Student: A histidine, able to give or accept a hydrogen bond, sits among aromatic rings and arginines at this site on RNA 2',3'-cyclic phosphodiesterase from Desulfotignum.

The target is: MAESSDVVRTFIAIPLPDAVKRFLSDIQSELKSAGWIAAWPNPEMFHLTLKFLGPIPRELLIPLQSVMAAFSGAYPAFTLTAGGIGVFPNVRNARIVWIGIHEQTEHLMQVVTDLEKKLHPMGIPAQSRPFFPHITLARIKKPVRPHDMISVIKRFESNSSHAFPVNRLVLYKSRLQPQGAVHSPLFQIILNH

The starting binder, a 63-residue helical miniprotein, is: MSEFIKRLEEKYKNDEYFERLLSLLIAFDEIYYNGDDEFDKKDMKELASEIVELFEYILRRYF

The predicted pose of the binder on its target:
């Protein structure tokens, strides 16, 4: 029988300050005015994903929190900026519209590397591809003309947020609701010493 | 496999075809983890085909 037991859809991410979410929301609003058929993440839910976990057994939540607790106070303070629009996989076939992450990304890469090492003994597979930090603004549902996508990229290529601190690592659960996916924090730690 | 991909990236960093492969893989993950409608399922199938074709091309070209 299907178990309520169950799995919990989860991911590990860096939360964004309200000012950065507002910066991203303004860009997203301008993209929406283009009339594209897309899924548009709720601006209140903007985040920087470090690791998708997907559905995991509920009984893994406590061990997972223990792994994350080992990161508490383990890193120097650092900042990032968000800026520049990109697409995946490419402008002729754009499926994901995203904002890039810049500045002190080497610290972020180290957090991701360490996270993968700690999660692997738990049976959580390592990501098979290199980590590429980005914040998703849209999932495209109908093709956009490449020229229109190129124009968007150029229009926003110099946009950048103010530098923002990276000081927390959060485990989120994800749930579908009638109005779309909602993310709730399950556990968080302070990264910096 | 993930170690294999990492070694390829290190050796062929900035190569056009490896960059395309990485970008396709990221798109697939975004849709796989965040999408759940019929369009998303169709889109993942298309992306998977593109990934397989490109990976086969890379193997023939470099190995």
């Amino acid at each position: 029988m299907a178990e309520s037991s169950d799995v919990v859809r989860t991911f590990i991410a860096i939360p964004l300050p309200d000012a950065v979410k507002r910066f991203l929301s303004d860009i997203q609003s301008e993209l929406k005015s283009a009339g594209w058929i897309a899924a548009w993440p709720n601006p209140e839910m903007f985040h920087l994903t470090l690791k998708f976990l997907g559905p995991i057994p509920r009984e893994l939540l406590i061990p997972l929190q223990s792994v994350m607790a080992a990161f508490s106070g383990a890193y120097p303070a650092f900042t990032l900026t968000a800026g520049g629009i990109g697409v995946f996989p490419n402008v002729r076939n754009a499926r994901i519209v995203w904002i890039g992450i810049h500045e002190q990304t080497e610290h972020l890469m180290q957090v991701v590397t360490d996270l993968e090492k700690k999660l692997h003994p738990m049976g959580i597979p390592a990501q098979s591809r290199p980590f590429f930090p980005h914040i998703t603004l849209a999932r495209i549902k109908k093709p956009v003309r490449p020229h229109d996508m190129i124009s968007v990229i150029k229009r926003f290529e110099s946009n950048s947020s103010h530098a923002f601190p990276v000081n927390r690592l959060v485990l989120y659960k994800s749930r579908l609701q009638p109005q779309g996916a909602v993310h709730s924090p399950l556990f968080q730690i302070i990264l910096n010493h | 496999m993930s170690e294999f991909i990492k070694r390829l990236e290190e050796k062929y960093k900035n190569d056009e075809y490896f960059e395309r492969l990485l970008s396709l893989l990221i798109a697939f993950d975004e849709i796989y983890y965040n999408g759940d409608d019929e369009f998303d399922k169709k889109d993942m199938k298309e992306l998977a085909s593109e990934i397989v074709e490109l990976f086969e091309y890379i193997l023939r070209r470099y190995f």

Tutor: All structures and binding effects here are predictions, not experimental findings. Each candidate changes the template, meaning the best binder so far.

Student: Should I prioritize glutamate 30 to serine with glutamate 46 to tryptophan?

Tutor: No, predicted binding falls. In the binder's second helix, Glu30 hydrogen-bonds to target His134 and Thr136, while the shorter serine only touches Ile96. In its third helix, Trp46 trades a salt bridge with target Arg95 for surface contact. Either loss could matter.

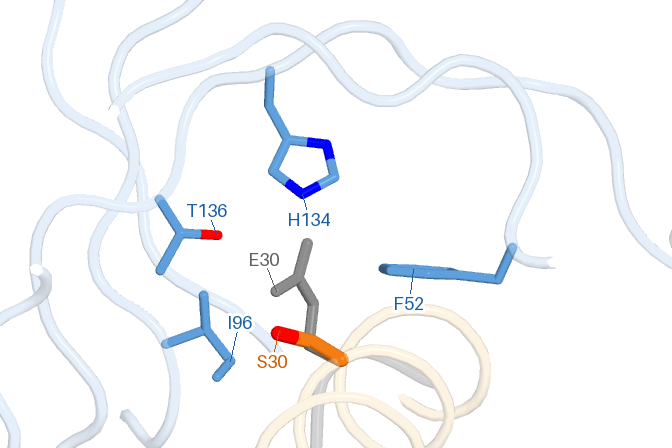
Glutamate 30 to serine near target Ile96, His134 and Thr136, with the old side chain gray, the new orange and target residues blue. Only one of the repeated predictions is pictured each time, with dashes for its possible hydrogen bonds; the description keeps to bonds found in a majority of the models.

Student: What consequence do arginine 20 to glutamate, serine 23 to glutamine and phenylalanine 39 to lysine have?

Tutor: Essentially none is predicted. On the second helix, Glu20 grazes target Asn90, and Gln23 gains contact with Phe88 but loses serine's hydrogen bond to the Pro89 backbone. On the third, Lys39 bonds to the target's Lys141 backbone but nears positive Arg95. These effects may cancel.

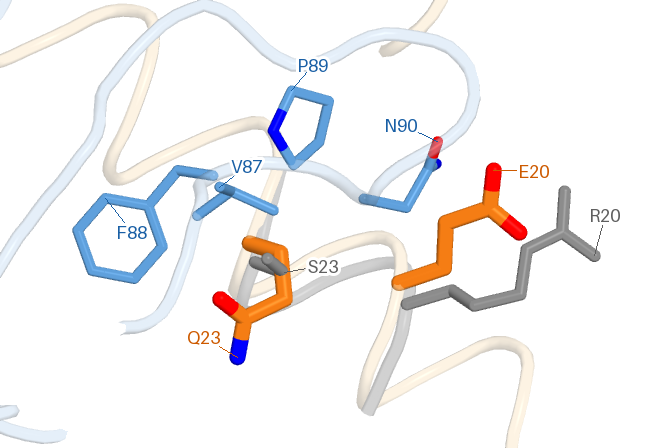
Serine 23 to glutamine and arginine 20 to glutamate near target Phe88, Pro89 and Asn90.

Student: Following serine 23 to glutamine and isoleucine 26 to tyrosine, how does the binder compare?

Tutor: It is predicted to bind better and becomes the template. Gln23 behaves as before. Tyr26, in the second helix, keeps isoleucine's contacts with target Phe88, Arg129 and Phe132 and adds a hydrogen bond to the Pro130 backbone. A hydroxyl-bearing ring plausibly suits this aromatic patch, though its contribution isn't isolated.

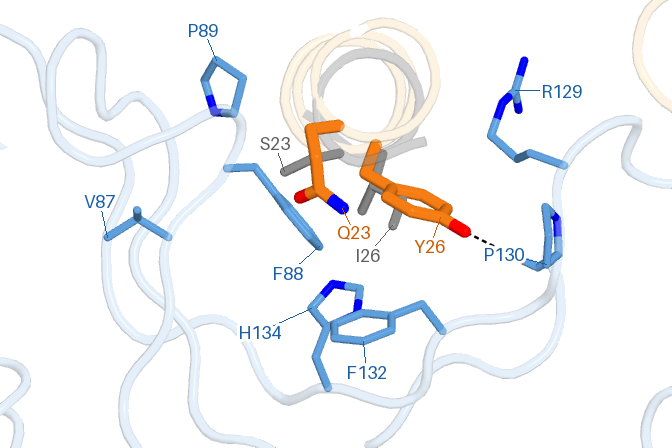
Isoleucine 26 to tyrosine and serine 23 to glutamine near target Phe88, Pro89, Pro130 and Phe132.

Student: Should I prioritize glutamate 9 to phenylalanine, tyrosine 33 to histidine and phenylalanine 39 to lysine?

Tutor: Yes, predicted binding rises, and all three enter the template. In the first helix, Phe9 extends glutamate's contact with target Pro130 to Ser128 and Arg129. His33, in the second, stays against target Phe52 but loses Gly54 and a backbone hydrogen bond to Arg9. Lys39 again bonds to target Lys141. Phe9's broader contact may explain the gain.

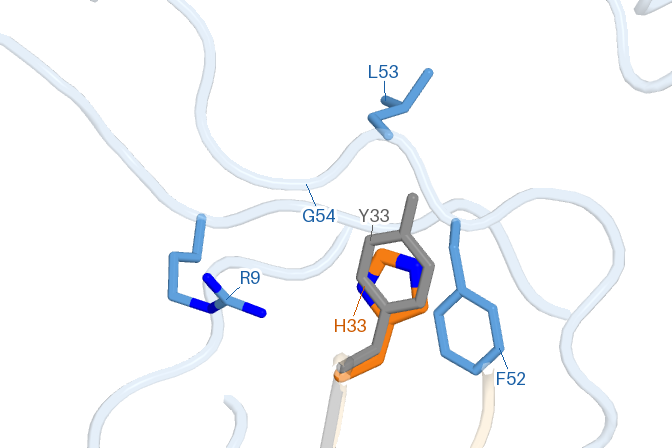
Tyrosine 33 to histidine near target Arg9, Phe52 and Gly54.

Student: What do histidine 33 to asparagine and aspartate 36 to serine do?

Tutor: Modelled binding is about unchanged, so the template stays. Asn33 keeps target Phe52 and restores the backbone bond to Arg9. Ser36, in the binder's loop, stays beside target Leu176 and bonds to the Gln177 backbone. Extra hydrogen bonds bring no evident gain here.

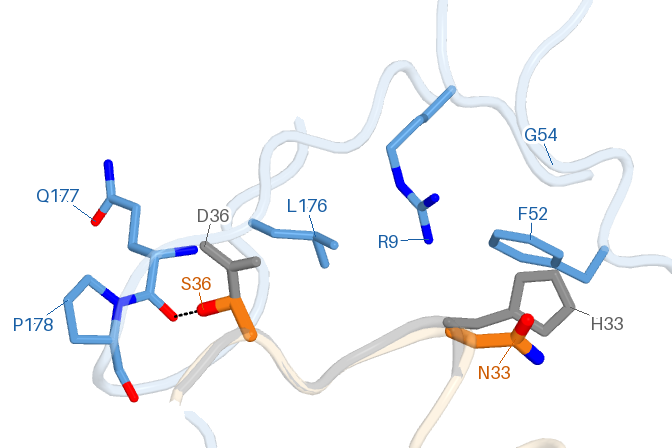
Histidine 33 to asparagine and aspartate 36 to serine near target Arg9, Phe52, Leu176 and Gln177.

Student: How does the binder compare after isoleucine 5 to valine, alanine 27 to glutamate and glutamate 30 to arginine?

Tutor: It is predicted to bind far worse, with no reliable placement on the target. In the template, first-helix Ile5 touches target Ser128, and second-helix Ala27 and Glu30 meet Phe88. Larger charged side chains might crowd that ring, but new contacts cannot be read.

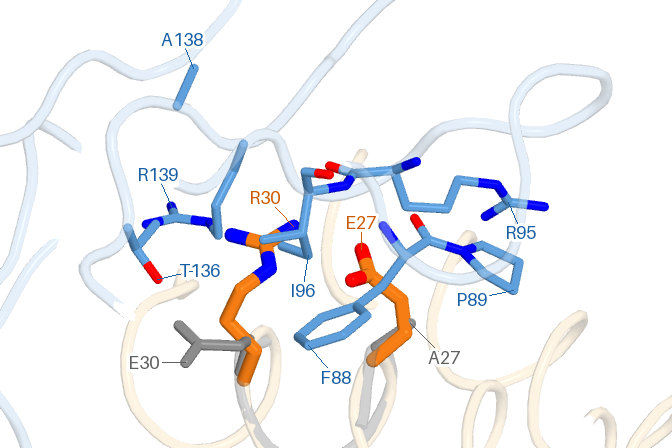
Glutamate 30 to arginine and alanine 27 to glutamate, laid onto the template's pose near target Phe88, Ile96 and Thr136.

Student: Should I prioritize tyrosine 26 to glutamine with aspartate 40 to tyrosine?

Tutor: No, predicted binding falls steeply. Gln26 retains only target Phe88, giving up Arg129, Phe132 and the bond to Pro130. On the third helix, uncharged Tyr40 loses aspartate's salt bridges to target Arg139 and Lys141 and finds no lasting partner. Both changes may contribute.

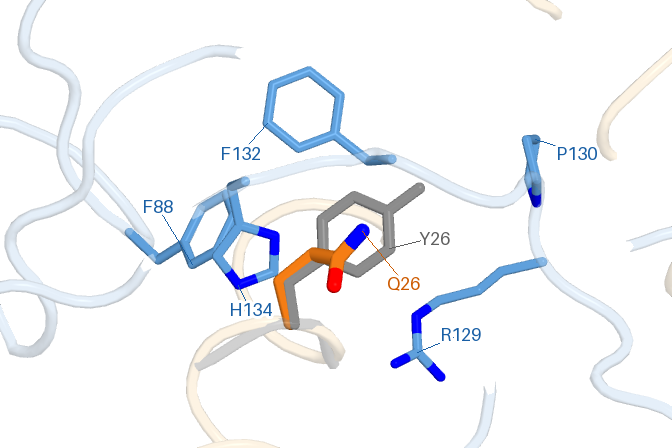
Tyrosine 26 to glutamine near target Phe88, Arg129, Pro130 and Phe132.

Student: What follows from alanine 27 to serine and glutamate 30 to proline?

Tutor: Predicted binding becomes far weaker, and the binder's position is uncertain. Serine adds polarity where alanine meets target Phe88. Proline lacks glutamate's hydrogen-bonding side chain and tends to break helices, a plausible cause.

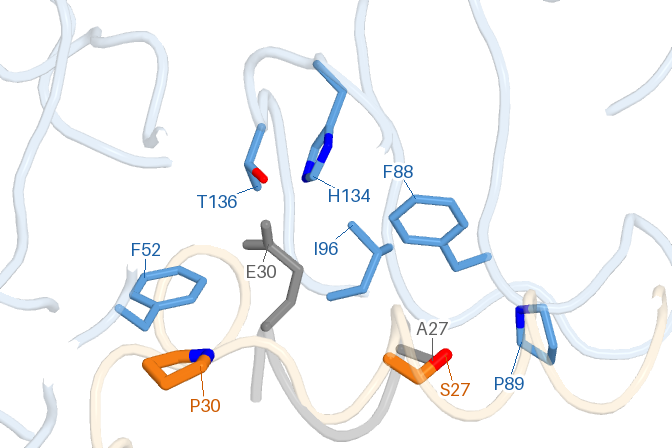
Glutamate 30 to proline and alanine 27 to serine, laid onto the template's pose near target Phe88, His134 and Thr136.

Student: How does isoleucine 5 to valine with glutamate 30 to lysine compare?

Tutor: It is expected to bind far worse. Val5 still touches target Ser128. Lys30 keeps glutamate's nonpolar contacts and bonds to target His134, but no longer to Thr136. That loss, or a positive charge in an arginine-rich site, may be responsible.

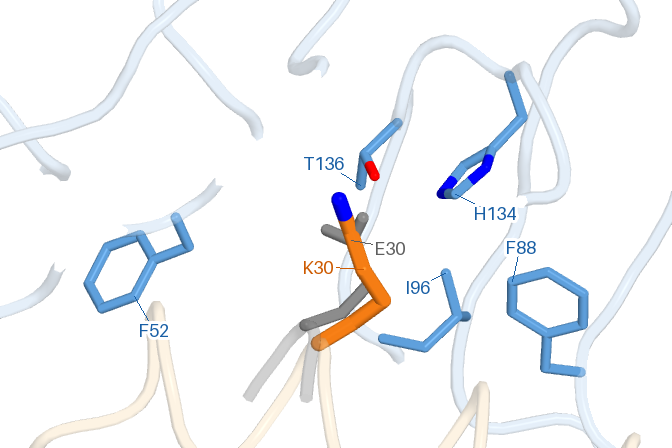
Glutamate 30 to lysine near target Phe88, His134 and Thr136.

Student: Should I prioritize asparagine 34 to tryptophan with aspartate 40 to glutamine?

Tutor: There is no particular reason to, as predicted binding holds level. Trp34, in the second helix, exchanges a backbone bond to target Arg139 for broad contact with Phe11, His47, Phe52, Arg139 and His183. Gln40 loses aspartate's salt bridges. The new surface may offset the lost charge pairing.

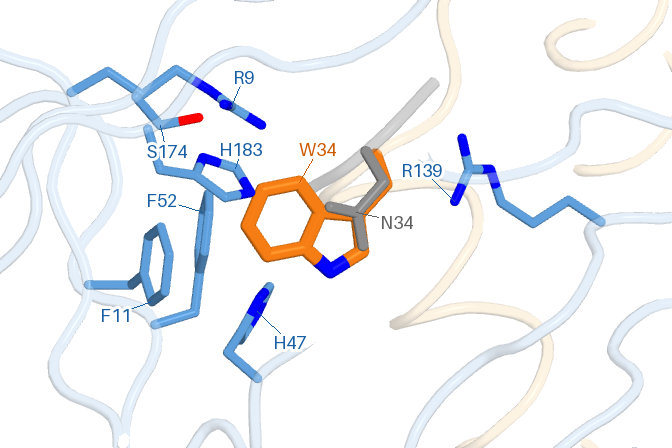
Asparagine 34 to tryptophan near target Phe11, His47, Phe52, Arg139 and His183.

Student: What consequence do phenylalanine 9 to arginine and glutamate 30 to leucine have?

Tutor: Modelled binding becomes weaker. Arg9 of the binder bonds to the target's Ser128 backbone but leaves Arg129 and Pro130. Leu30 adds contact with target Phe52 yet cannot hydrogen-bond to His134 or Thr136, suggesting that nonpolar contact alone is insufficient there.

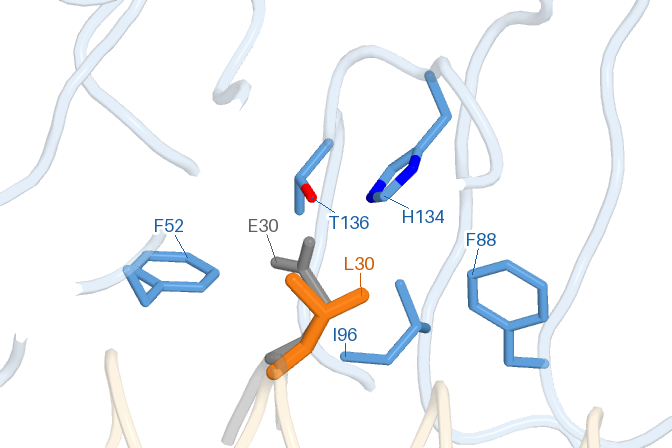
Glutamate 30 to leucine near target Phe52, His134 and Thr136.

Student: How does glutamate 30 to histidine with aspartate 36 to asparagine compare?

Tutor: It is predicted to bind comparably and is not carried forward. His30 loses target His134 and Phe88 but keeps the hydrogen bond to Thr136, while Asn36 bonds to the Gln177 backbone. The Thr136 bond may therefore matter more than negative charge, although every replacement of Glu30 comes with other changes.

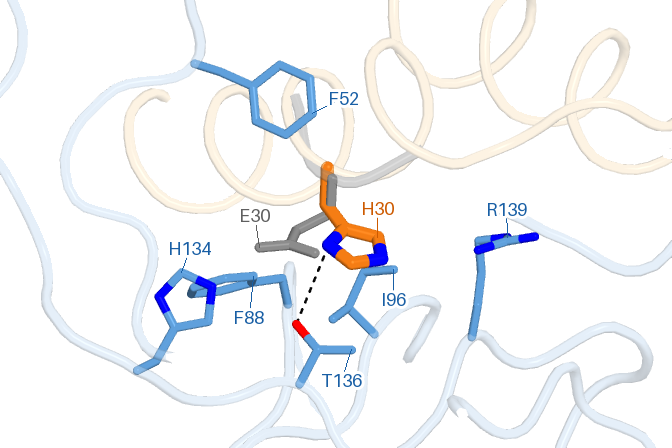
Glutamate 30 to histidine near target Ile96, His134 and Thr136.

Student: Should I prioritize glutamine 23 to glycine, histidine 33 to asparagine and aspartate 36 to serine?

Tutor: Not particularly, since predicted binding stays similar. Asn33 keeps target Phe52, Ser36 again bonds to Gln177, and Gly23 only brushes Phe88 and Pro89. The same pair is also neutral without glycine, so the glutamine side chain appears dispensable.

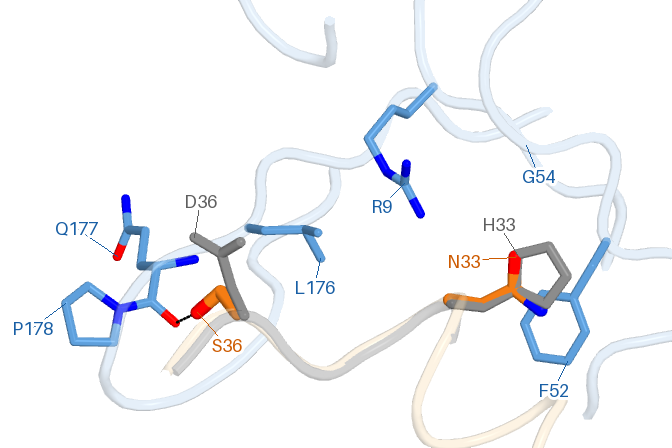
Histidine 33 to asparagine and aspartate 36 to serine near target Phe52, Leu176 and Gln177.

Student: What do aspartate 36 to alanine and valine 52 to aspartate do?

Tutor: Predicted binding becomes stronger, and this is the new template. Ala36 touches target Gln177 as well as Leu176, where a methyl group may fit better than a charge. The binder's third-helix position 52 has no persistent target contact before or after, so contacts cannot explain any part it plays.

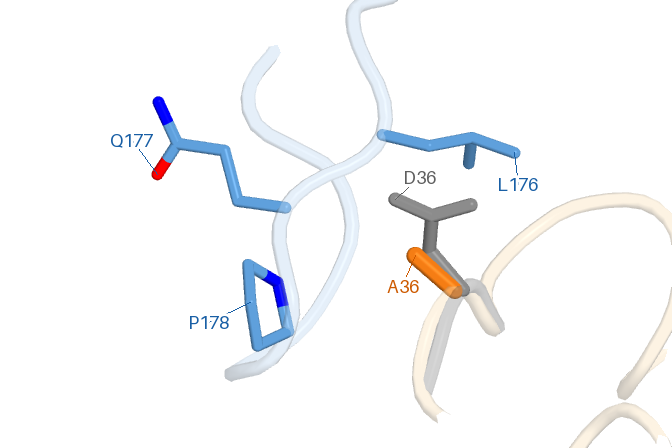
Aspartate 36 to alanine near target Leu176, Gln177 and Pro178.

Student: How does the binder compare following phenylalanine 9 to tyrosine, asparagine 34 to histidine and glutamate 46 to leucine?

Tutor: It is expected to bind worse. Tyr9 keeps target Pro130 but loses Arg129. His34 gains target Phe52 but drops a backbone hydrogen bond with Ala181, and Leu46 forfeits the salt bridge to Arg95. The cost may be shared.

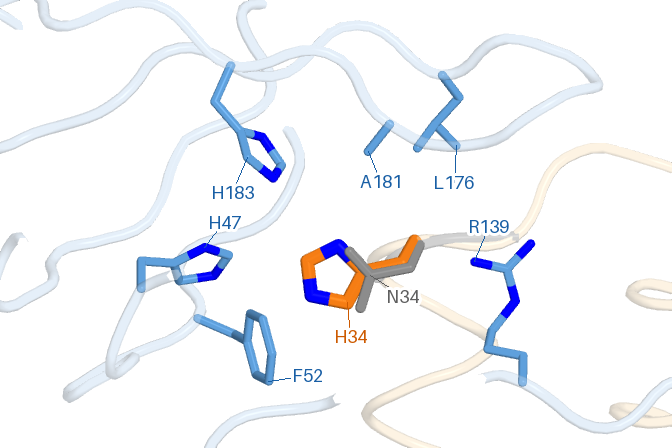
Asparagine 34 to histidine near target Phe52, Arg139 and Ala181.

Student: Should I prioritize phenylalanine 9 to histidine with glutamine 23 to phenylalanine?

Tutor: No, predicted binding falls. His9 also loses target Arg129. Phe23 extends from target Pro89 to Phe88 and Phe132, while binder Glu30 loses contact with Phe88. Added bulk may disturb neighboring contacts.

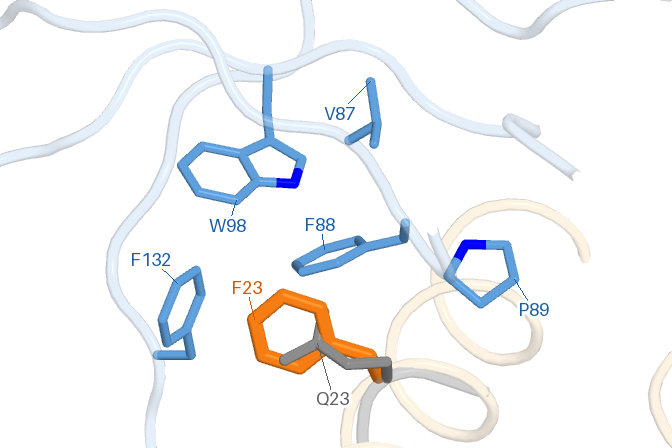
Glutamine 23 to phenylalanine near target Phe88, Pro89 and Phe132.

Student: Which binder comes out best?

Tutor: The one carrying Phe9, Gln23, Tyr26, His33, Ala36, Lys39 and Asp52. It has a confidently modelled interface and is predicted to bind far better than the start.

Its sequence is: MSEFIKRLFEKYKNDEYFERLLQLLYAFDEIYHNGADEKDKKDMKELASEIDELFEYILRRYF

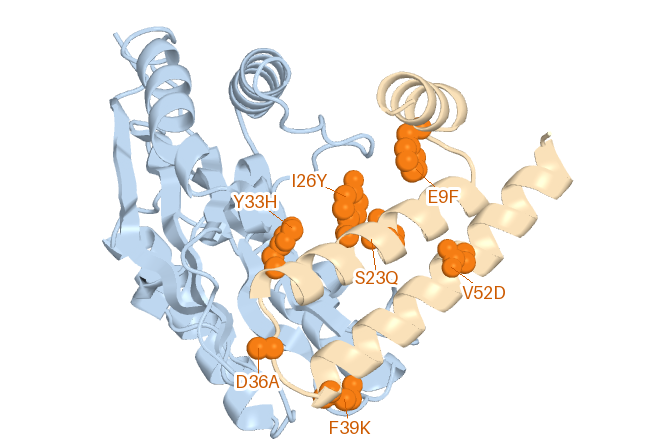
The whole final complex, with the target pale blue, the binder pale orange and side chains differing from the start as orange spheres.

Student: What does this target want from a binder?

Tutor: The predictions favor glutamate at binder position 30, bonding to target His134 and Thr136, with histidine tolerated. They favor tyrosine at 26 against the target's aromatic patch, phenylalanine at 9 beside Arg129 and Pro130, and alanine at 27 and 36. Acidic binder residues at 29, 37, 40, 43 and 46 complement target Arg129, Lys141, Arg139 and Arg95. Positions 23 and 33 look more forgiving.

Although the changes come in groups, the predictions argue against lysine, arginine, proline, serine or leucine at 30, against replacing Phe9 or Tyr26, and against giving up salt bridges without compensating contact.